Biochemist: The target is ScpB, a subunit of the SMC-Scp complex from Alloscardovia.

Target sequence: MSEREENYMDSNSPVSQDALYPVLEAILMASDRPIEANELVHVLVQTGYISEENGDNEDNIELINQMLDKLSQSYDHEKRGFELHHSLQGWQLMSAQEFEQVVAKFITDGQTSRLSQAALESLAIIAYKQPITRAQVSAIRGVNSDGVIRSLTVRGLIREQGEDEQTRASLLVTTGLFLDKMNIQGIEELPSLAPFLPQSIPTDVSDDVA

Starting minibinder: MNEELKELVRELYREHGPAGFKVSMKAMVDHMRRNGMSEEEIEEKAIEFMVIQLEVEQEMEEQ

Backbone model:
């Protein structure tokens, strides 16, 4: 466990390097795409983990890159199930290449593993309230939903599209695979309902066929 | 009670596959609007009904 300092203050003193590691891990875990070091510095400054007073952004960017290099080497040494990869697009957590075949098997075998009730509830919430953030889904359900949201993403039923302007959190939307499951052409066909639906469906459902 | 509604959804799925999902959802929402339910209440019920539809779809794929 990284040492944590209780000094997350916005004072002129730099925040302890050890106090930043779990924050960086949390951000990287939440992201589904590479993140550049300048983006990390920006959010850490805005949340008070890094002070801008005596540093330029380049010094903080270099510090963050050095910390992420150390974190990546630590994950490799510990033989974790994931790696921290650095590309031209930034830093990203990925499944360890060593386990590529078992991960691929898990992903392609989704049909033999039923979605849990929690996953189906989250999917339905996203379908009706999209675009919506992970935090908003969890708030509606009253429980942390990150695991089920990840499961829905891996299965291709939802994806991230855009960001909430106020929180900058990724927004979740449904995909074409979800549309196929519901036999609709677009999310705007998500419907009007009646509890007394007659046994006969009106005229071969041609009204909404493309 | 969701069990009666779920069996209706199963019957519609057996007859029409997922094509019945859109029509039954539309009919339910129209009914709730005609009865003056708020859009928030309608949305909650639509979410609950969609869970039932997804459960049925998942059950039928296993057969």
């Amino acid at each position: 466990m990284s040492e944590r300092e209780e000094n997350y203050m916005d004072s002129n003193s730099p925040v302890s390097q050890d106090a930043l590691y779990p924050v960086l891990e949390a951000i990287l875990m939440a992201s589904d795409r590479p993140i550049e070091a300048n983006e990390l510095v920006h959010v850490l400054v805005q949340t008070g983990y890094i002070s801008e007073e005596n540093g330029d952004n380049e010094d903080n960017i270099e510090l963050i890159n050095q910390m992420l290099d150390k974190l990546s080497q630590s994950y490799d040494h510990e033989k974790r199930g994931f790696e921290l990869h650095h590309s031209l697009q930034g830093w990203q957590l990925m499944s360890a290449q060593e386990f590529e075949q078992v991960v691929a098997k898990f992903i392609t075998d989704g049909q033999t593993s039923r979605l849990s009730q929690a996953a189906l509830e989250s999917l339905a919430i996203i379908a009706y309230k999209q675009p919506i953030t992970r935090a908003q889904v969890s708030a509606i359900r009253g429980v942390n939903s990150d695991g089920v949201i990840r499961s829905l993403t891996v299965r291709g039923l939802i994806r991230e599209q855009g960001e909430d302007e106020q929180t900058r959190a990724s927004l979740l939307v449904t995909t074409g695979l979800f549309l196929d499951k519901m036999n609709i052409q677009g999310i705007e066909e998500l419907p009007s309902l009646a509890p007394f639906l007659p046994q006969s469906i009106p005229t071969d459902v041609s009204d909404d066929v493309a | 009670m969701n069990e009666e509604l779920k069996e209706l959804v199963r019957e519609l799925y057996r007859e029409h596959g997922p094509a019945g999902f859109k029509v039954s959802m539309k009919a339910m929402v129209d009914h709730m609007r005609r009865n003056g339910m708020s859009e928030e209440e309608i949305e909650e019920k639509a979410i609950e009904f969609m869970v039932i539809q997804l459960e049925v779809e998942q059950e039928m794929e296993e057969q």

Structural biologist: All the structures and effects on binding here are computed predictions, not measurements.

Biochemist: How does I47A change the binder's affinity for the target?

Structural biologist: It probably lowers it sharply. In the starting design, our reference, Ile47 on the binder's third helix rests against the target's Ala124, Ile125 and Tyr128. The variant has no reliable placement, but alanine is presumably too small to cover that hydrophobic patch.

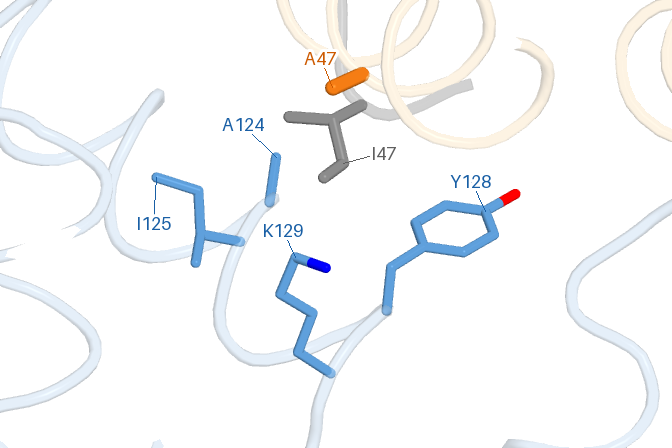
I47A overlaid on the reference pose, with the old side chain gray, the new one orange, and target residues Ala124, Ile125, Tyr128 and Lys129 blue. Each close-up shows one of several predicted models, with close polar atoms joined by dashes; the discussion ignores those that don't recur across predictions.

Biochemist: Would you expect E55A to help the binder engage the target?

Structural biologist: No, it should hinder engagement. Glu55, also on the third helix, hydrogen-bonds to the target's Gln117. Alanine can neither make that bond nor reach as far. Either loss could matter, and the variant's pose is too uncertain to say which.

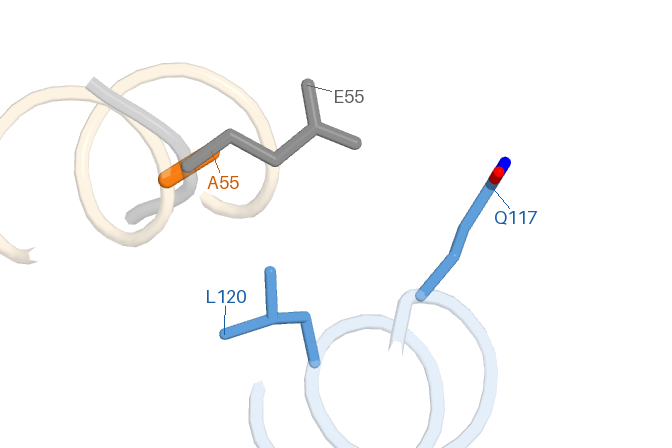
E55A beside target residues Gln117 and Leu120.

Biochemist: Would A19G/A27S/I47L strengthen the binder's grip?

Structural biologist: No, the predicted grip weakens, and no clear pose emerges. On the binder's second helix, Ala19 only grazes the target's Asn183, and Ala27 has no steady partner. Leucine's different branching might fit the patch under Ile47 less well, but glycine and serine could also loosen their helix, so the cause stays open.

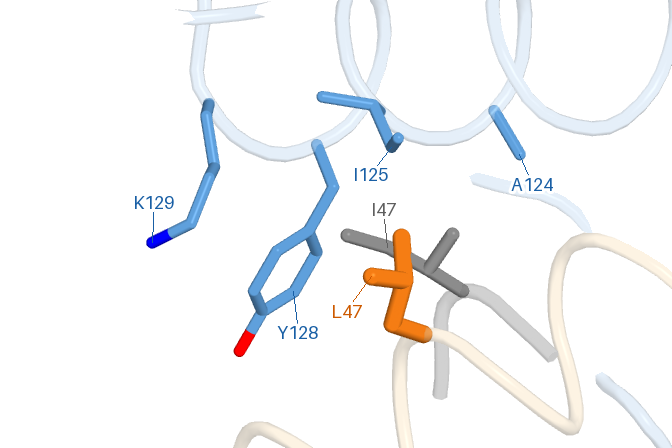
I47L with target residues Ala124, Ile125, Tyr128 and Lys129.

Biochemist: What does D30Y do to affinity?

Structural biologist: It probably lowers it. Asp30, on the binder's second helix, makes no lasting contact with the target, and the tyrosine variant cannot be placed with confidence. The contacts don't explain this loss.

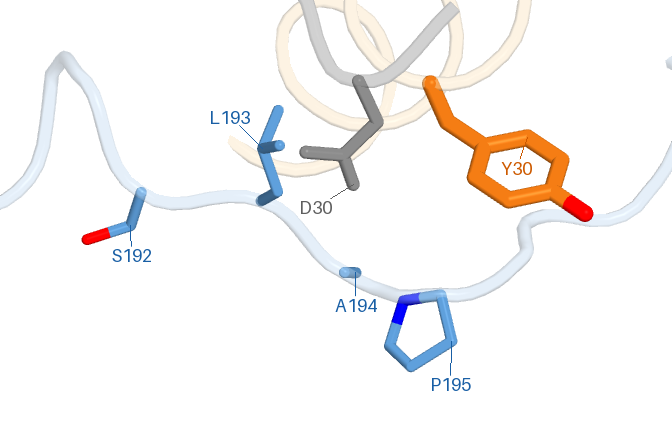
D30Y near the target's Ser192, Leu193, Ala194 and Pro195.

Biochemist: Should E11Q/M25F/E61D help engagement?

Structural biologist: No, it should hinder it badly, and the binding mode becomes uncertain. In the reference, Glu11 on the first helix has no steady target contact, Met25 lies against the target's Tyr128 and Pro191, and Glu61 forms a salt bridge with its Lys181. A rigid ring at 25 might crowd its neighbours, or the shorter aspartate might miss the lysine; the effects can't be separated.

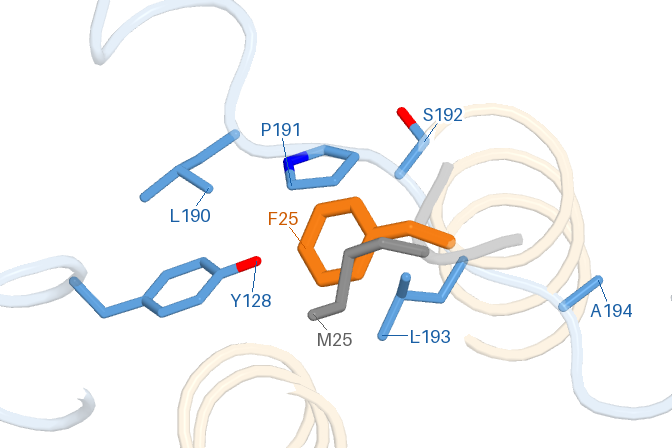
M25F overlaid on the reference pose, with the target's Tyr128 and the stretch from Leu190 to Ala194.

Biochemist: Would M25Q tighten the grip?

Structural biologist: Yes, predicted binding is far stronger, and this variant becomes the reference. Gln25, on the second helix, keeps methionine's contact with the target's Pro191 but leaves Tyr128, and the binder shifts. Its Arg33 now hydrogen-bonds to the backbone of the target's Ser192, and its Glu39 meets Ala194. Meanwhile, binder Ile47 leaves Ala124 and Tyr128, and Glu55 loses its bond to Gln117. I infer that a flexible, polar side chain lets the binder settle better along this target loop.

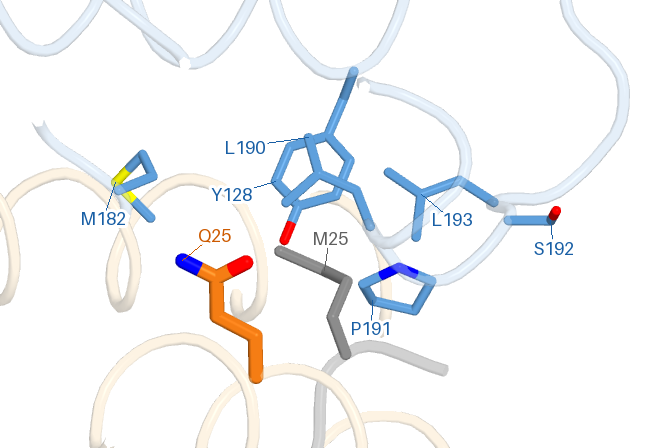
M25Q among target residues Tyr128, Met182 and Leu190 to Leu193.

Biochemist: How does E57Y affect affinity?

Structural biologist: It probably reduces it. Glu57, on the third helix, lies against the target's Lys181 and pairs with its charge, whereas tyrosine finds no steady partner. The binder moves, gaining contacts with the target's Tyr128, Leu193 and Phe196, but its Val29, Arg33 and Glu39 let go of Pro191, Ser192 and Ala194. The bulky ring seems a poor partner for that lysine.

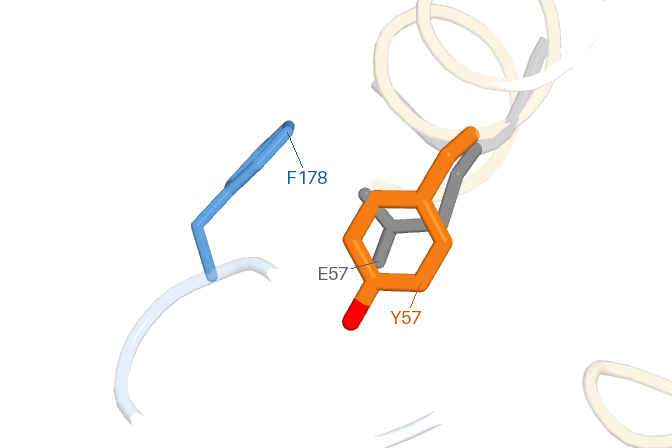
E57Y near the target's Phe178, with the reference binder overlaid on the new pose.

Biochemist: Would you expect E43L to improve engagement?

Structural biologist: No, it should hinder it greatly. Glu43, early in the third helix, touches the target's Leu193 and forms a salt bridge with Lys129. Leucine keeps Leu193 and picks up Tyr128 but loses Lys129, and binder Glu39 slips off Ala194. A hydrophobic contact apparently cannot replace the charge pair here.

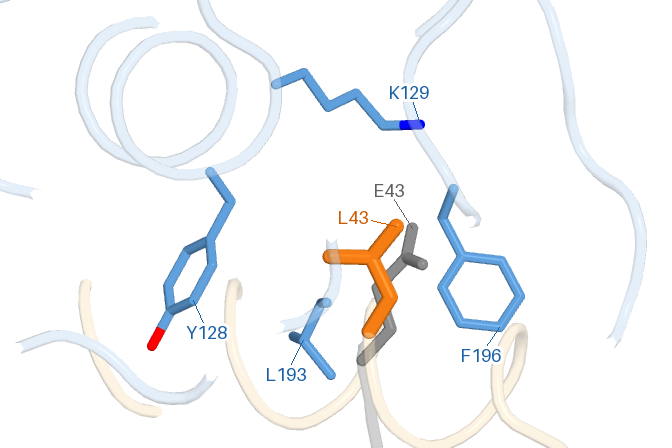
E43L with target residues Tyr128, Lys129, Leu193 and Phe196.

Biochemist: Would E39T/I47V/Q53K make the binder hold on more firmly?

Structural biologist: No, the modelled hold is much weaker, with no dependable pose. All these sites are on the third helix. Glu39 hydrogen-bonds to the backbone of the target's Ala194, Ile47 touches Ile125, and Gln53 just brushes Met182. Threonine and valine shorten contacting side chains, and lysine adds a positive charge. Any of these could contribute.

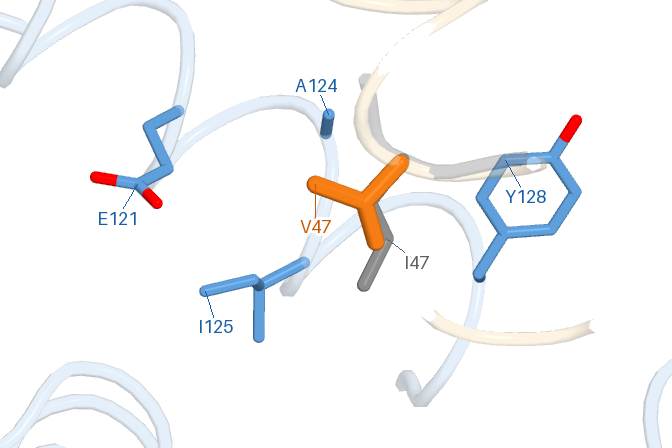
I47V overlaid on the reference pose, with target residues Glu121, Ala124, Ile125 and Tyr128.

Biochemist: How does affinity respond to E43A/I47L/V51A?

Structural biologist: It probably falls steeply, and the placement is again unreliable. The binder gives up Glu43's salt bridge to the target's Lys129, reshapes the side chain facing Ile125, and trims Val51, which sits against Leu120 and Glu121. The result fits the earlier losses at 43 and 47, without isolating any mutation.

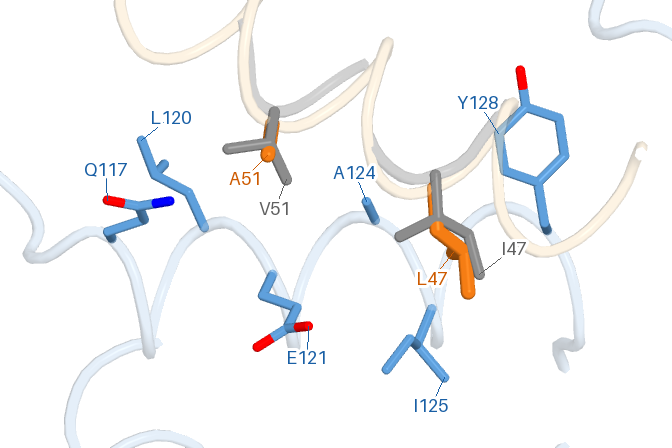
I47L and V51A overlaid on the reference pose, with target residues Gln117, Leu120, Glu121, Ala124, Ile125 and Tyr128.

Biochemist: Would you expect K22R to help?

Structural biologist: No, it should hinder binding. Lys22, on the second helix, lies along the target's Ile184 and Glu189 and forms a salt bridge with the latter. Arginine keeps the bridge and the Ile184 contact but no longer nestles against Glu189. The pose shifts, and binder Glu39 loses its packing with Ala194. Shape seems to matter as well as charge.

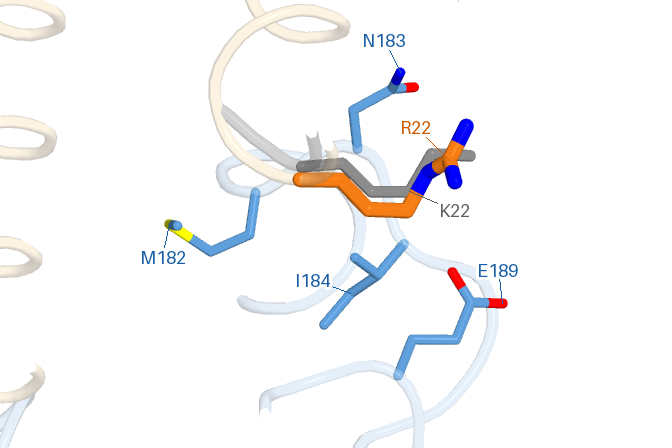
K22R with the target's Met182, Asn183, Ile184 and Glu189, the reference binder overlaid on the new pose.

Biochemist: Would M50F strengthen the grip?

Structural biologist: No, it is predicted to weaken it severely. Met50 reaches from the third helix into a hydrophobic pocket lined by the target's Ala124, Ala127, Tyr128, Phe178, Met182 and Leu190. The variant's pose is uncertain, but a flexible methionine plausibly follows that pocket's contours better than a rigid ring.

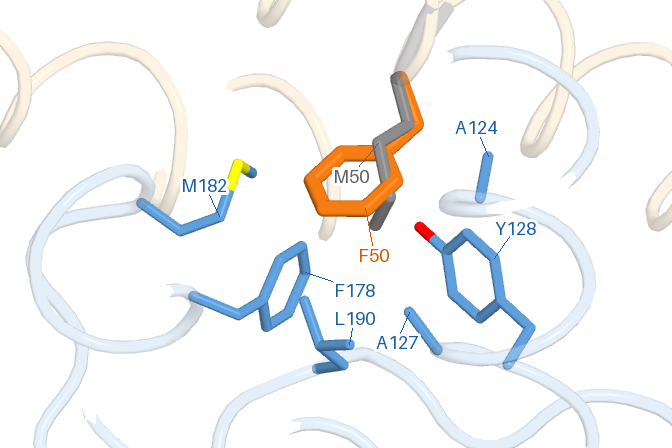
M50F overlaid on the reference pose, among target residues Ala124, Ala127, Tyr128, Phe178, Met182 and Leu190.

Biochemist: And how does A19N/E39M/M50F change affinity?

Structural biologist: It probably lowers it greatly. Here Phe50 does occupy the pocket, but misses the target's Leu190, which binder Phe21 picks up in a shifted pose. Met39 loses glutamate's hold on Ala194, while Asn19, like alanine, only skims Asn183. The binder's Arg33 and Ile47 also part from Ser192 and Ile125. M50F does comparable harm alone, so the other mutations show no sign of rescuing it.

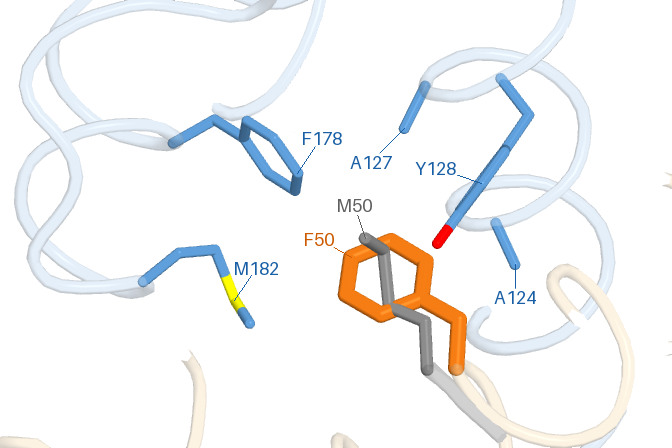
M50F with target residues Ala124, Ala127, Tyr128, Phe178 and Met182, the reference binder overlaid on the new pose.

Biochemist: Would you expect P18A/E44Q/E57Q to aid engagement?

Structural biologist: Yes, it should help, and this becomes the reference. Gln57 trades the salt bridge with the target's Lys181 for hydrogen bonds to both its side chain and backbone, which suits an amide that can donate and accept. Ala18 only brushes target residues Lys181 to Asn183, where proline pressed on Asn183, and position 44 still has no steady partner. Binder Gln25 regains Tyr128 and Ile47 regains Ala124, though Leu54 leaves Leu123. Gln57 is a plausible contributor, but no variant isolates it.

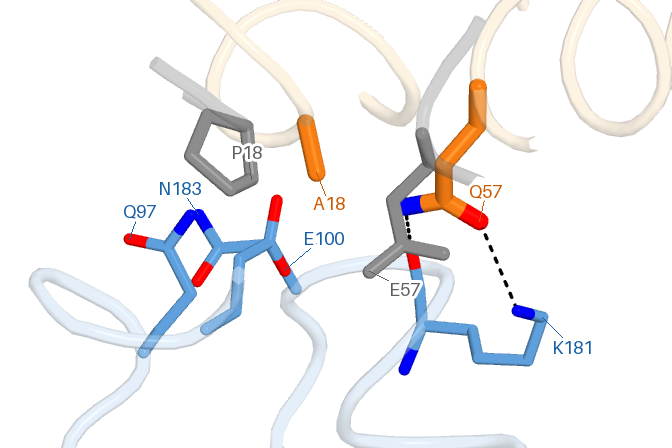
P18A and E57Q with target residues Gln97, Glu100, Lys181 and Asn183.

Biochemist: Would I42V firm up the grip?

Structural biologist: No, predicted binding stays roughly where it was, so the reference stands. Either side chain at this third-helix position makes only glancing contact with the target's Leu193, which may be why the lost methyl group matters little. The pose does shift, taking binder Ile47 off the target's Ala124.

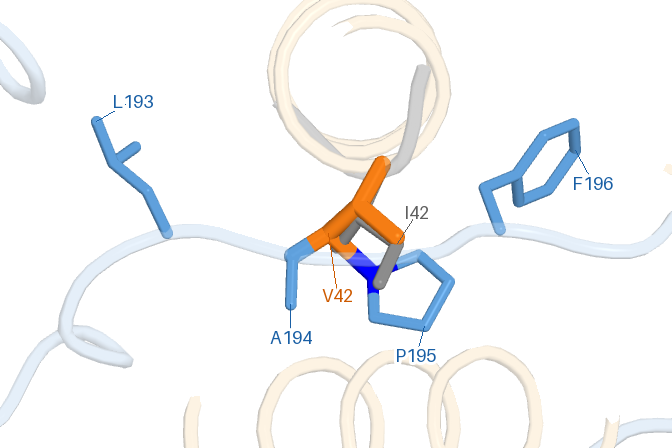
I42V beside the target's Leu193 to Phe196, with the reference binder overlaid on the new pose.

Biochemist: How does E55L change affinity?

Structural biologist: It probably leaves it unchanged, and we keep glutamate. Glu55 now rests on the target's Leu120. Leucine does too and adds contact with Gln117, while binder Gln57 loses its packing against Lys181. Given the earlier loss with alanine, side-chain size may count for more than charge here, though the references differ.

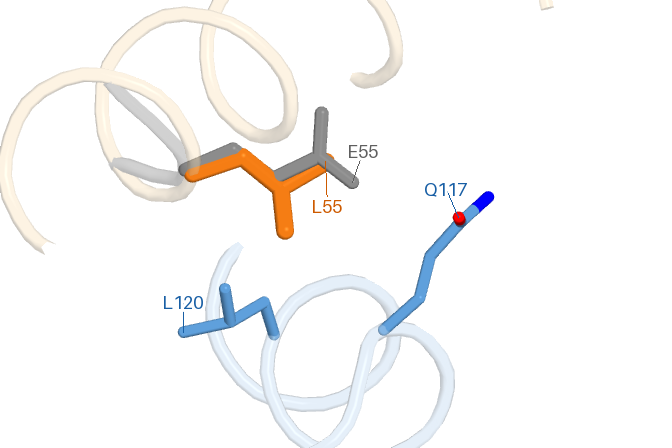
E55L beside target residues Gln117 and Leu120.

Biochemist: Which design comes out best overall?

Structural biologist: The one carrying P18A/M25Q/E44Q/E57Q. It is predicted to bind far better than the start, with a confidently modelled interface.

Final sequence: MNEELKELVRELYREHGAAGFKVSQKAMVDHMRRNGMSEEEIEQKAIEFMVIQLEVQQEMEEQ

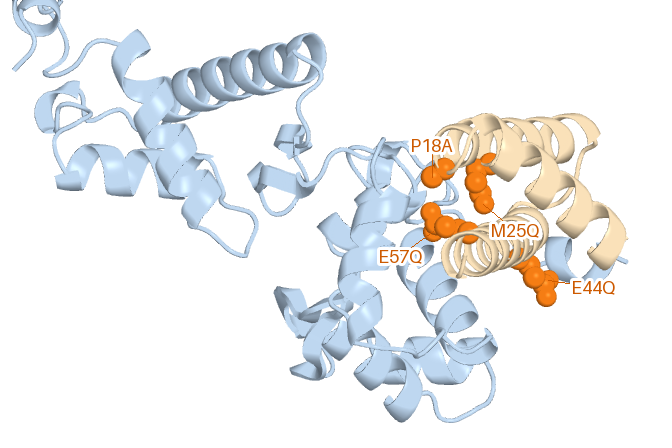
The final complex, with the target pale blue, the binder pale orange and the side chains that differ from the start as orange spheres.

Biochemist: So what does this target want from a binder?

Structural biologist: The predictions favor a hydrophobic stripe along the binder's third helix: flexible methionine at 50 in the pocket around the target's Phe178 and Met182, isoleucine at 47 against Ala124, Ile125 and Tyr128, and Val51 and Leu54 over Leu120.

Around that core, they favor polar partners: binder Glu43 for the target's Lys129, Lys22 for Glu189, and Arg33 for the Ser192 backbone. Glutamine at 25, the clearest single gain, touches Pro191 and hydrogen-bonds to Tyr128 in the final model. Glutamine at 57 appears to suit Lys181. The binder's Gln58 and Glu62 also meet the target's Leu115 and Arg114, though no variant tests them.

Position 42 tolerates valine, and 55 tolerates leucine. The predictions argue against alanine at 47 or 55, the aromatic rings tried at 30, 50 and 57, losing the charge at 43, and even the conservative swap to arginine at 22.